Study Guide: Changing a Nanobody Against an SH3b Domain

The target is an SH3b domain-containing protein from Cyanophyceae, and the binder is a nanobody. Every structure and every outcome below is computed, not measured in a laboratory. Residues are numbered sequentially along each chain.

Target sequence: MTLDKLRSAFLLSTFALAALASLGTPVFARGISTLKAADPNTRINVRTQPTIKSSAPQYGLPGDKVEVIKCVQDKDTKNSDLNWCEVKFVKSKAVGWIRSDFIIFADGGE

Starting nanobody sequence: QVQLQESGGGLVQAGGSLRLSCAASGSLTSKDIVGWYRQAPGKQREFVAISFLGEIHYAGSVKGRFTISRDNAKNTVYLQMNSLEPEDTAVYYCNVESRRGGYWGQGTQVTVSA

Modelled complex:
């Protein structure tokens, strides 16, 4: 199936990287994603459920680092193209749901 | 950048009505998630009414009493609140969320006396 058949080439930067731990960070480092938005002053809703009909008690900011736990398709609005991702914020440890539009996903260890 | 400003809050007796307005500095479309949230003292902010892709959703506690609408010519979103109850007392916030980002107003206080 796969649209990511080009992926393997990137990984094998695994050449004896013994010297500089920070340089050429191993591809298998943590899968950390970053929140994005066009306006740096926007607030990105962090919702309690993967639906627009749930509480948004917290917000994220562009640049925040998160770990993506899972993503699901929106089921509340008939013609919706929304996808919701459950994330854990690296700094605050808060967990909640964000629409995927606001996420720059870590690409398999990128 | 979109800025949102709520107005129309105030003190009202139970059974009364208020109309909240949210003026947006930019254009709004049906593809934006547009809505009202509220936060009562000591509680988390909760959704009240949301409009998205031509569908409107209400919190169960306000269904039948509150109506969200918009005036595209004025880039303004409204919340008509009828049959108000003391439990509706809260700061009401307007929220707009597009692919470009999310925006919140500063809130407007609604106080419903018994």
């Amino acid at each position: 199936m796969t649209l990511d058949k080009l992926r393997s080439a990137f990984l094998l930067s695994t050449f004896a990287l013994a010297a500089l731990a920070s340089l050429g960070t191993p591809v298998f480092a943590r899968g950390i994603s970053t929140l994005k938005a066009a306006d740096p002053n926007t607030r990105i809703n962090v919702r309690t459920q993967p639906t627009i009909k749930s509480s948004a008690p917290q917000y994220g900011l562009p640049g925040d680092k998160v770990e993506v736990i899972k993503c699901v398709q929106d089921k509340d609005t008939k013609n919706s193209d929304l996808n919701w991702c459950e994330v854990k914020f690296v700094k605050s440890k808060a967990v909640g749901w964000i629409r995927s539009d606001f996420i720059i996903f870590a690409d398999g260890g990128e | 950048q979109v800025q949102l400003q709520e107005s129309g809050g105030g003190l009202v007796q139970a059974g009364g009505s208020l109309r909240l307005s949210c003026a947006a500095s930019g254009s709004l479309t049906s593809k934006d998630i547009v809505g009202w949230y509220r936060q009562a003292p000591g509680k988390q902010r909760e959704f009240v009414a949301i409009s998205f892709l031509g569908e409107i959703h209400y919190a169960g506690s306000v269904k039948g009493r509150f109506t969200i609408s918009r005036d595209n010519a004025k880039n303004t979103v409204y919340l008509q609140m009828n049959s108000l109850e003391p439990e509706d007392t809260a700061v009401y916030y307007c929220n707009v969320e597009s692919r470009r980002g999310g925006y919140w107003g500063q809130g407007t206080q609604v106080t419903v006396s018994a």

Round 1. Problem: Can the S98P + R100L variant, changed at two places in CDR3, out-bind the starting design, which is the best design so far? Solution: No, it is predicted to fall short, by a plain margin, and the starting design stays. In that design the binder's Ser98 only grazes the target's Arg99 and Phe102, while the binder's Arg100 forms a backbone-to-backbone hydrogen bond with the target's Ala38. The model finds no reliable placement for the variant, so its new contacts cannot be read. Proline is rigid and may disturb the loop, but the two changes came together and neither can be blamed alone.

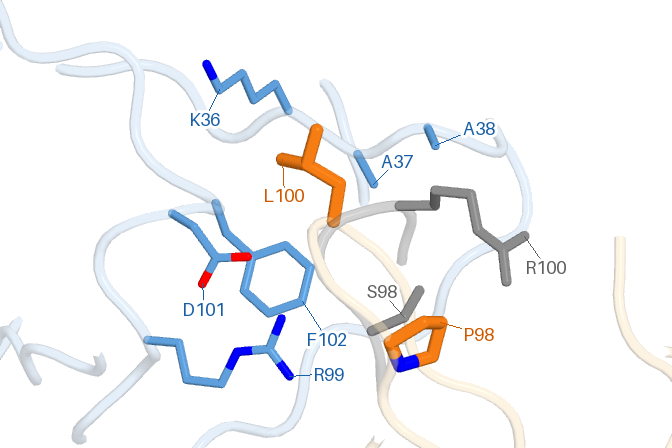
Close-up of S98P + R100L, with the old side chains in gray, the new ones in orange and target residues including Ala38, Arg99 and Phe102 in blue. Throughout, dashed lines are the polar contacts of just the one model drawn; the discussion ignores those that don't recur across predictions.

Round 2. Problem: I would like to ask, if you don't mind, whether H57E, a change in CDR2, is bad news for the binding of the binder. Solution: Yes, it is bad news: predicted binding drops by a large margin, and His57 stays. In the best design so far, this histidine packs against the target's Lys53. With glutamate there, the modelled pose is too uncertain to interpret. A negative charge near a lysine might have been expected to help, so charge alone does not explain the result. A likelier reason is the loss of a flat aromatic ring that can lie against the lysine.

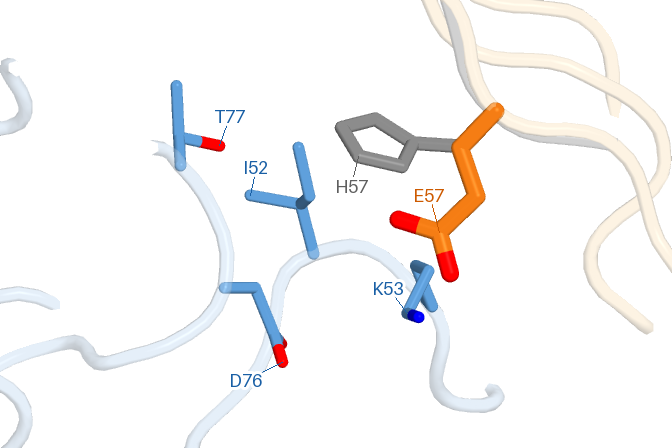
Close-up of H57E, laid onto the earlier design's pose, with the target's Ile52, Lys53, Asp76 and Thr77.

Round 3. Problem: True or false: compared with the best design so far, F52Y + R99A, one change in CDR2 and one in CDR3, alters binding to the target very little. Solution: False; predicted binding deteriorates plainly, and neither change is kept. Phe52 of the binder packs on the target's Ile52, Thr77 and Leu82. Arg99 of the binder forms salt bridges with the target's Asp81 and Asp101, although it also sits near the target's own Arg99, a like charge. The variant's pose cannot be trusted in detail. Alanine has no charge to offer the two aspartates, which may account for part of the loss, but the pair was tested together and the shares remain unknown.

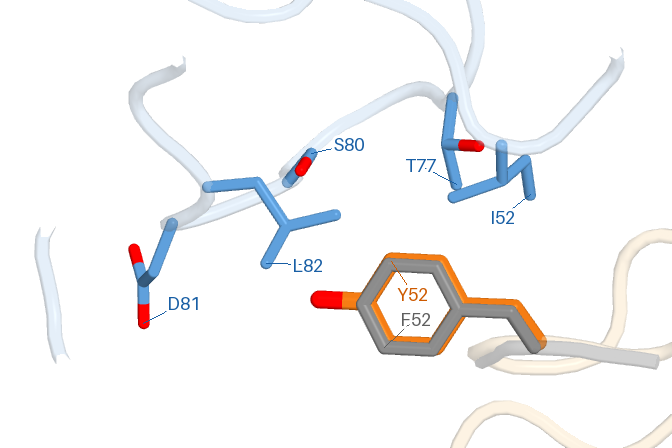
Close-up of F52Y, with the target's Ile52, Thr77, Ser80, Asp81 and Leu82.

Round 4. Problem: Can the Y103R variant, changed near the end of CDR3, out-bind the best design so far? Solution: No, it is predicted to fall short plainly, and Tyr103 remains. The tyrosine packs on the target's Asp39 and Thr42. Arginine could in principle pair with the aspartate, yet the model settles on no dependable position for it. The probable cost is the tyrosine's aromatic ring, which arginine cannot replace.

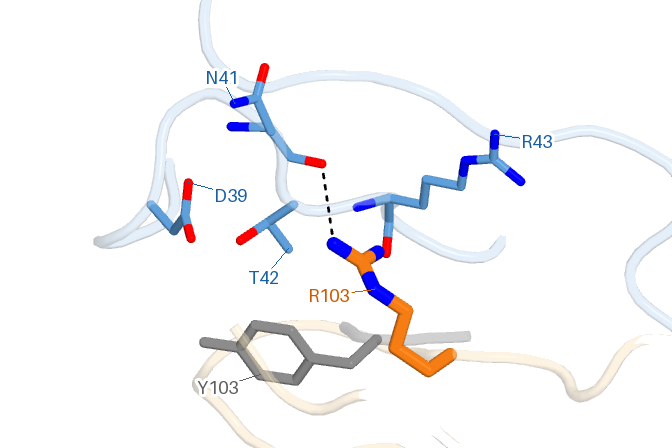
Close-up of Y103R, with the target's Asp39, Asn41, Thr42 and Arg43.

Round 5. Problem: I would like to ask, if you don't mind, whether R100W, in the middle of CDR3, is bad news for the binding of the binder. Solution: Yes, it is; the variant is predicted to bind plainly worse, and Arg100 is retained. The one contact listed for this arginine is a backbone-to-backbone hydrogen bond with the target's Ala38. Tryptophan has a backbone too, so the lost side chain does not obviously explain the decline. The variant's pose is unclear, and the contacts leave the cause open.

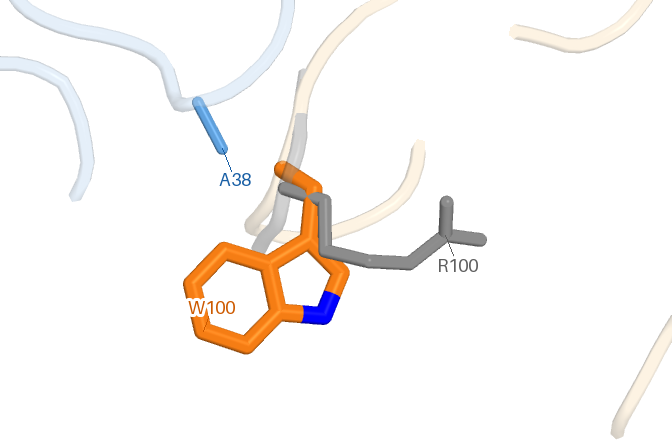
Close-up of R100W, with the target's Ala38.

Round 6. Problem: True or false: compared with the best design so far, G101V + G102W, at two neighboring CDR3 glycines, changes binding to the target very little. Solution: False; predicted binding deteriorates by a large margin, and both glycines stay. Gly101 lies lightly against the target's Ala37, Thr42 and Phe102, and Gly102 makes a backbone-to-backbone hydrogen bond with the target's Arg43. No credible arrangement emerges for the variant. Two bulky side chains where there were none may crowd this close stretch, though the test cannot say which one matters more.

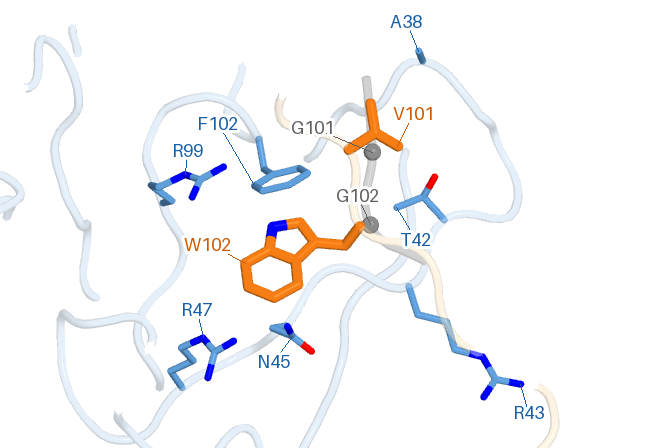
Close-up of G101V + G102W, with target residues including Ala38, Thr42, Arg43, Asn45 and Phe102.

Round 7. Problem: Can the F52D variant, changed in CDR2, out-bind the best design so far? Solution: No, it is predicted to fall far short, and Phe52 stays. This phenylalanine packs on the target's Ile52, Thr77 and Leu82, a largely greasy surface. The model gives no trustworthy contacts for the aspartate. A small, charged side chain is poorly suited to covering isoleucine and leucine, which is the likely reason for the loss.

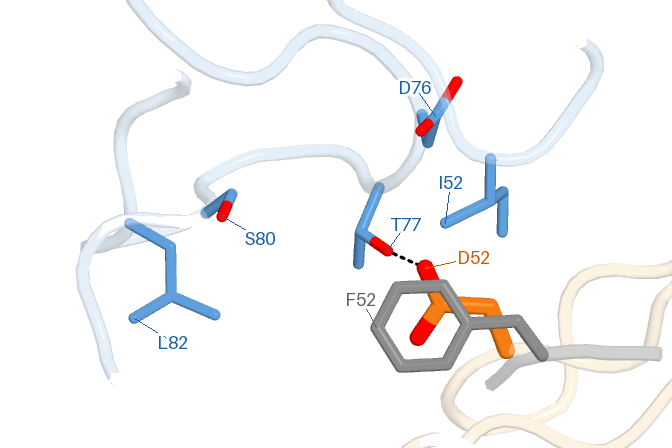
Close-up of F52D, with the target's Ile52, Asp76, Thr77, Ser80 and Leu82.

Round 8. Problem: I would like to ask, if you don't mind, whether E97I, in CDR3, is bad news for the binding of the binder. Solution: Yes, and the predicted loss is large, so Glu97 is kept. The glutamate does several jobs: it hydrogen-bonds to the target's Asn45, forms salt bridges with the target's Arg47 and Arg99, and packs on Arg99 and Phe102. The variant's pose is not clear enough to show what replaces them. Isoleucine carries no charge and cannot pair with either arginine, which probably explains much of the harm.

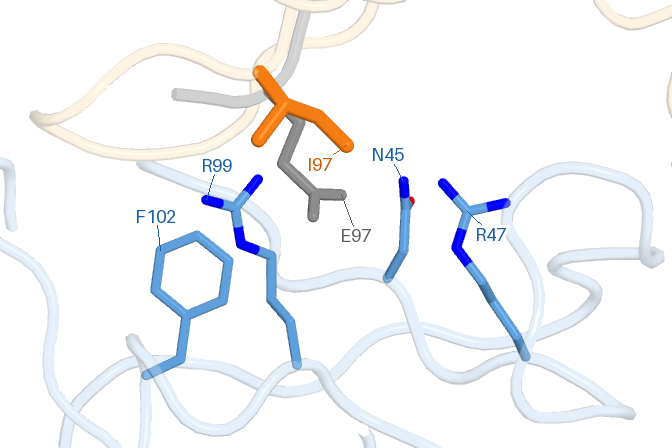
Close-up of E97I, laid onto the earlier design's pose, with the target's Asn45, Arg47, Arg99 and Phe102.

Round 9. Problem: True or false: compared with the best design so far, H57F + N95A, one change in CDR2 and one in CDR3, alters binding to the target very little. Solution: False; binding is predicted to improve by a large margin, and both changes are carried forward. His57 touched only the target's Lys53, whereas Phe57 packs on Ile52, Lys53, Asp76 and Thr77. Asn95 gives up its hydrogen bond to the target's Asn45, and Ala95 makes no lasting contact. The broader packing of a greasy aromatic ring plausibly outweighs that loss, but the changes were not separated, so the gain belongs to the pair.

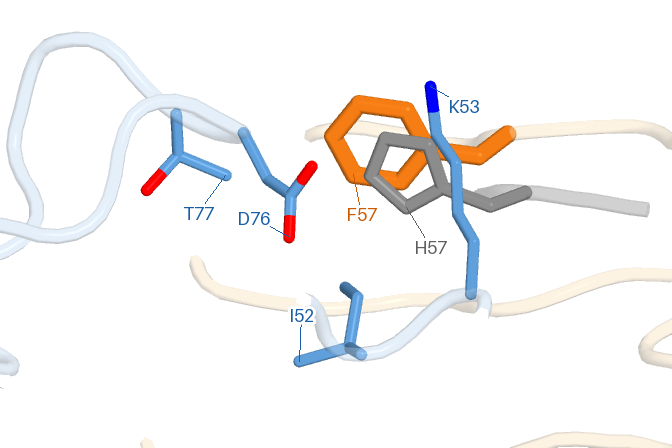
Close-up of H57F, with the target's Ile52, Lys53, Asp76 and Thr77.

Round 10. Problem: Can the R99K + Y103N variant, with two changes in CDR3, out-bind the best design so far, which now carries Phe57 and Ala95? Solution: No, it is predicted to fall far short, and neither change is kept. Lys99 swaps the arginine's salt bridge with the target's Asp101 for one with Asp81, while still packing on Asp101. Tyr103 had hydrogen-bonded to the target's Asp39 and packed on Thr42; Asn103 merely grazes Arg43. Elsewhere, the binder's Glu97 loses its salt bridge with the target's Arg99, and the backbone of Gly102 loses its hydrogen bond to Thr42. The smaller asparagine, with no ring, may reach too little, but the two changes cannot be untangled.

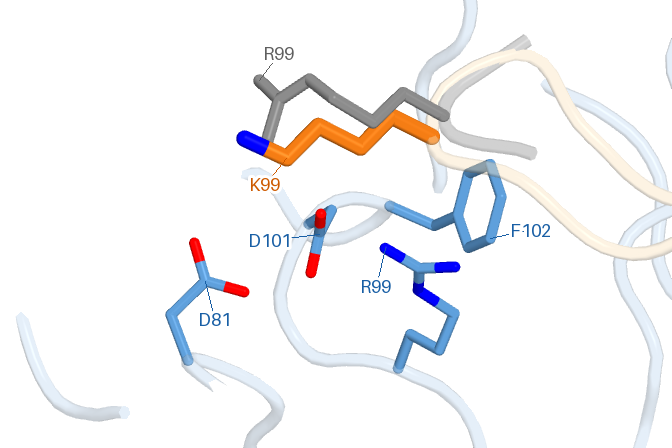
Close-up of R99K, with the target's Asp81, Arg99, Asp101 and Phe102.

Round 11. Problem: I would like to ask, if you don't mind, whether R100I, in CDR3, is bad news for the binding of the binder. Solution: Yes; predicted binding is plainly worse, and Arg100 stays. The contacts hardly foretell this. Ile100 still packs on the target's Ala38 and even gains a backbone-to-backbone hydrogen bond with it, and the binder's Trp104 now packs on the target's Arg43. One unfavorable sign is that the binder's Arg45 comes close to Arg43, a like charge. That seems a thin explanation, so the cause is best left open.

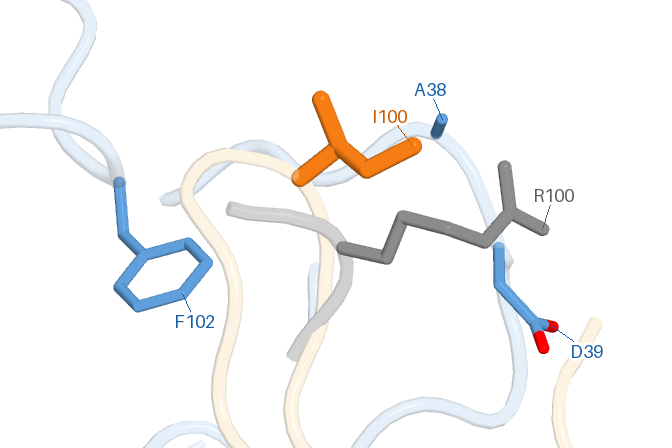
Close-up of R100I, with the target's Ala38, Asp39 and Phe102.

Round 12. Problem: True or false: compared with the best design so far, F57N + E97R, one change in CDR2 and one in CDR3, alters binding to the target very little. Solution: False; binding is predicted to deteriorate by a large margin, and both changes are dropped. Phe57 packs on the target's Ile52, Lys53, Asp76 and Thr77. Glu97 hydrogen-bonds to Asn45, packs on Arg99 and forms salt bridges with Arg47 and Arg99. No reliable pose shows what the new residues do. Reversing the charge at position 97 would set arginine against arginines, a likely source of repulsion, though losing the ring at 57 may matter as well.

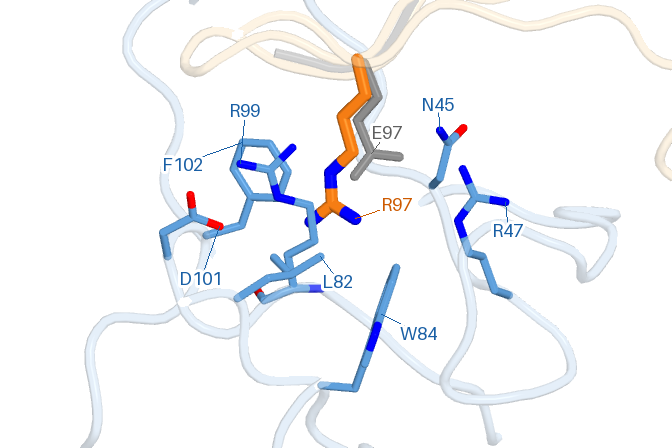
Close-up of E97R, laid onto the earlier design's pose, with target residues including Asn45, Arg47, Arg99 and Phe102.

Round 13. Problem: Can the G102S variant, with a small change in CDR3, out-bind the best design so far? Solution: Yes, it is predicted to, by a plain margin, and Ser102 is carried forward. The backbone at this position keeps its hydrogen bonds to the target's Thr42 and to the backbone of Arg43. The new side chain adds packing on Ile44 and Asn45 and a hydrogen bond to the backbone of Asn45. The binder's Gln1 also comes to pack on the target's Asp39. Serine is small and polar, so it can probably add a bond without crowding the loop.

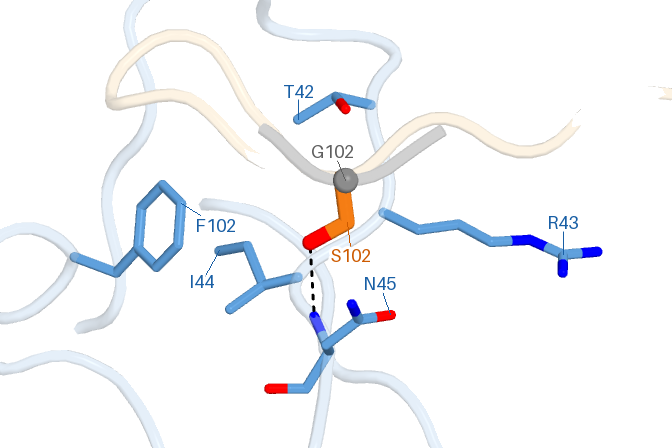
Close-up of G102S, with the target's Thr42, Arg43, Ile44, Asn45 and Phe102.

Round 14. Problem: I would like to ask, if you don't mind, whether G101M, next door in CDR3, is bad news for the binding of the binder. Solution: Yes, it is; a large loss is predicted, and Gly101 stays. Met101 does gain packing on the target's Ala38, where glycine had only grazed Thr42, Arg43 and Phe102. Meanwhile the backbone of the binder's Arg100 trades its hydrogen bond with Asp39 for one with Ala38, and the backbone of Ser102 loses its bonds to Thr42 and Arg43. The long side chain probably pushes the loop out of its favored position.

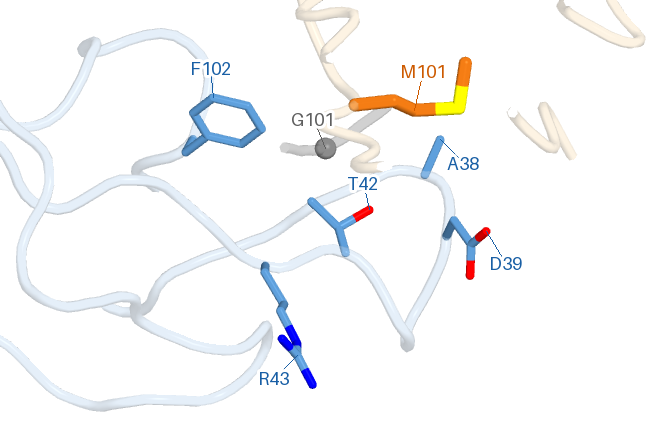
Close-up of G101M, with the target's Ala38, Asp39, Thr42, Arg43 and Phe102.

Round 15. Problem: True or false: compared with the best design so far, Y103L, in CDR3, changes binding to the target very little. Solution: False; predicted binding deteriorates plainly, and Tyr103 is kept. The tyrosine hydrogen-bonds to the target's Asp39 and packs on Thr42, while Leu103 holds no lasting contact. Gln1 of the binder also stops packing on Asp39, although the binder's Arg99 gains a backbone-to-backbone hydrogen bond with Ala38. Leucine is greasy but has neither a ring nor a hydroxyl group, which likely explains the decline.

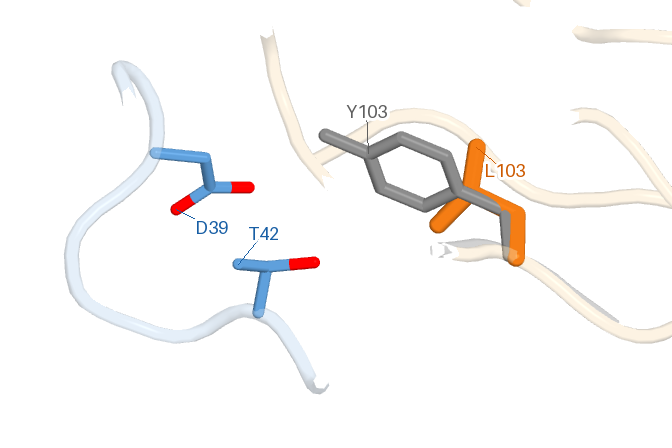
Close-up of Y103L, with the target's Asp39 and Thr42.

Round 16. Problem: Can the S98E variant, changed in CDR3, out-bind the best design so far? Solution: No, it is predicted to fall far short, and Ser98 remains. The serine makes only slight contact with the target's Arg99 and Phe102. Glutamate might have been expected to attract that arginine, but the model offers no dependable pose in which to check. The contacts do not explain the size of the loss; the greater bulk of glutamate is one possibility.

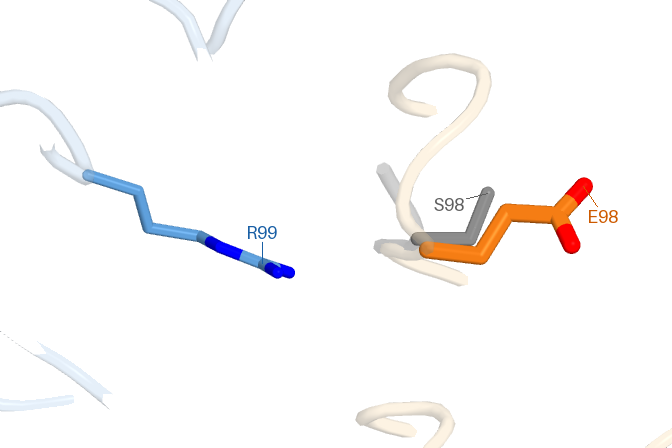
Close-up of S98E, with the target's Arg99.

Round 17. Problem: I would like to ask, if you don't mind, whether I33L, in CDR1, is bad news for the binding of the binder. Solution: No, it is good news: binding is predicted to be plainly better, and Leu33 is carried forward. Both side chains pack on the target's Ile52, so the direct contact barely changes. Around it, the binder's Phe52 gains packing on the target's Arg99, and Glu55 gains packing on Lys78 and a side-chain hydrogen bond to that residue's backbone. Against this, Leu53 no longer packs on Ser80, Glu55 loses its hydrogen bond to Thr77, and Glu97 loses its salt bridge with Arg47. Leucine's slightly different shape may let its neighbors resettle, but the mixed contacts do not prove it.

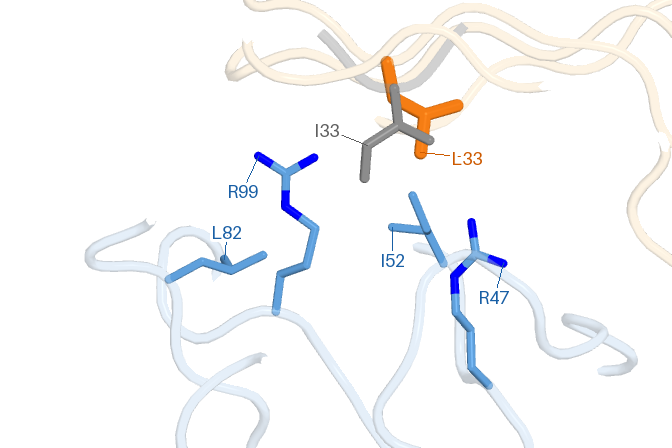
Close-up of I33L, with the target's Arg47, Ile52, Leu82 and Arg99.

Round 18. Problem: True or false: compared with the best design so far, F52R + E97R, one change in CDR2 and one in CDR3, alters binding to the target very little. Solution: False; a large deterioration is predicted, and both original residues stay. Phe52 packs on the target's Ile52, Thr77, Leu82 and Arg99. Glu97 hydrogen-bonds to Asn45, packs on Arg99 and Phe102, and forms a salt bridge with Arg99. The variant's placement is too doubtful to describe. Two added positive charges near the target's Arg99 would be expected to repel it, but the pair does not show how much each change costs.

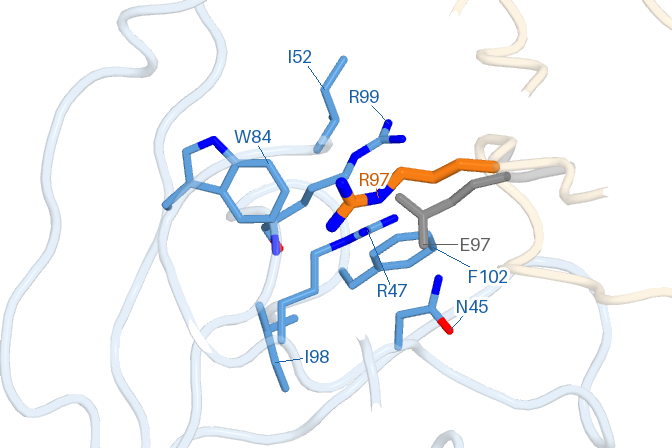
Close-up of E97R, laid onto the earlier design's pose, with target residues including Asn45, Arg47, Arg99 and Phe102.

Round 19. Problem: Can the Y103K variant, changed in CDR3, out-bind the best design so far? Solution: No, it is predicted to fall plainly short, and Tyr103 stays. The tyrosine hydrogen-bonds to the target's Asp39 and Thr42 and packs on Thr42, whereas Lys103 only skims both. Two gains elsewhere do not rescue the variant: the binder's Glu97 forms a salt bridge with the target's Arg47, and the backbone of Arg100 hydrogen-bonds to Thr42. Lysine's positive charge appears to be a poor substitute for the ring and hydroxyl group of tyrosine.

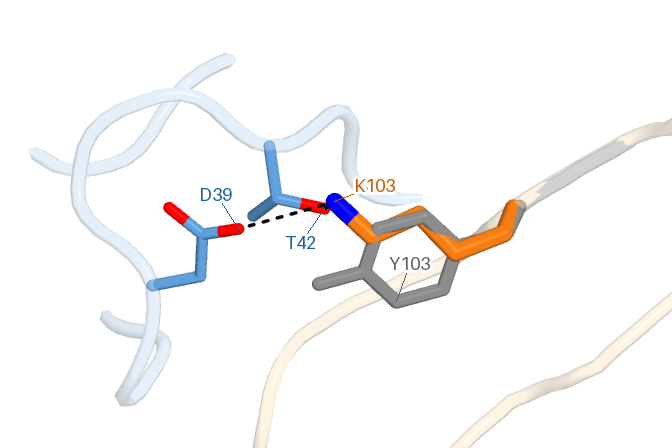
Close-up of Y103K, with the target's Asp39 and Thr42.

The best design overall is therefore the one reached in round 17. It carries I33L, H57F, N95A and G102S, and its predicted binding is far better than that of the starting design.

Final nanobody sequence: QVQLQESGGGLVQAGGSLRLSCAASGSLTSKDLVGWYRQAPGKQREFVAISFLGEIFYAGSVKGRFTISRDNAKNTVYLQMNSLEPEDTAVYYCAVESRRGSYWGQGTQVTVSA

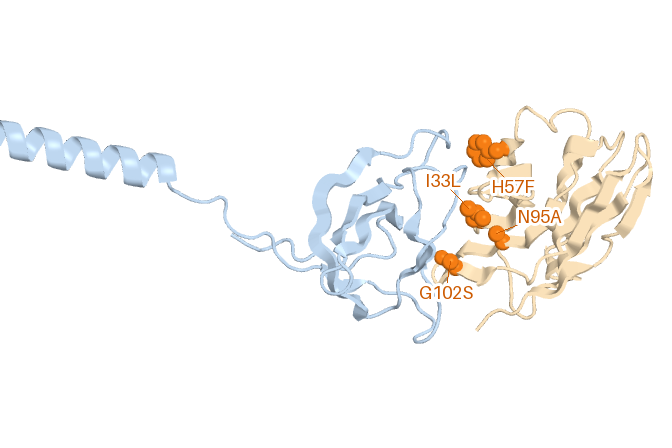
The whole final complex, with the target in pale blue, the binder in pale orange and the side chains that differ from the start as orange spheres.

What does this target want from a binder? The predictions favor a greasy CDR2 face against the target's Ile52, Lys53, Thr77 and Leu82. Phenylalanine at binder position 52 suits this patch, and aspartate there is predicted to be very costly. Phenylalanine at 57 also looks favorable, though it was tested only together with N95A; glutamate in place of the original histidine fared far worse. At position 33, leucine is preferred to isoleucine for reasons the contacts only partly show.

In CDR3, the predictions favor a negative charge at 97, facing the target's Arg99 and Asn45. Isoleucine there fared far worse by itself, and arginine did so in two combined changes. Tyrosine at 103 is the steadiest lesson: arginine, leucine and lysine each fell short alone, as did asparagine alongside R99K. It offers both a ring for Thr42 and a hydrogen bond to Asp39.

The loop between them calls for restraint. Position 101 favors glycine, since methionine alone was predicted to be very harmful. Position 102 accepts a small polar serine, while tryptophan failed only in company with G101V. Serine at 98 is best left in place, with glutamate especially to be avoided. Arginine at 100 is also favored, though its contacts do not say why. Arginine at 99 seems worth keeping near the target's acidic residues, but both of its replacements were tested alongside other changes, so that advice stays tentative.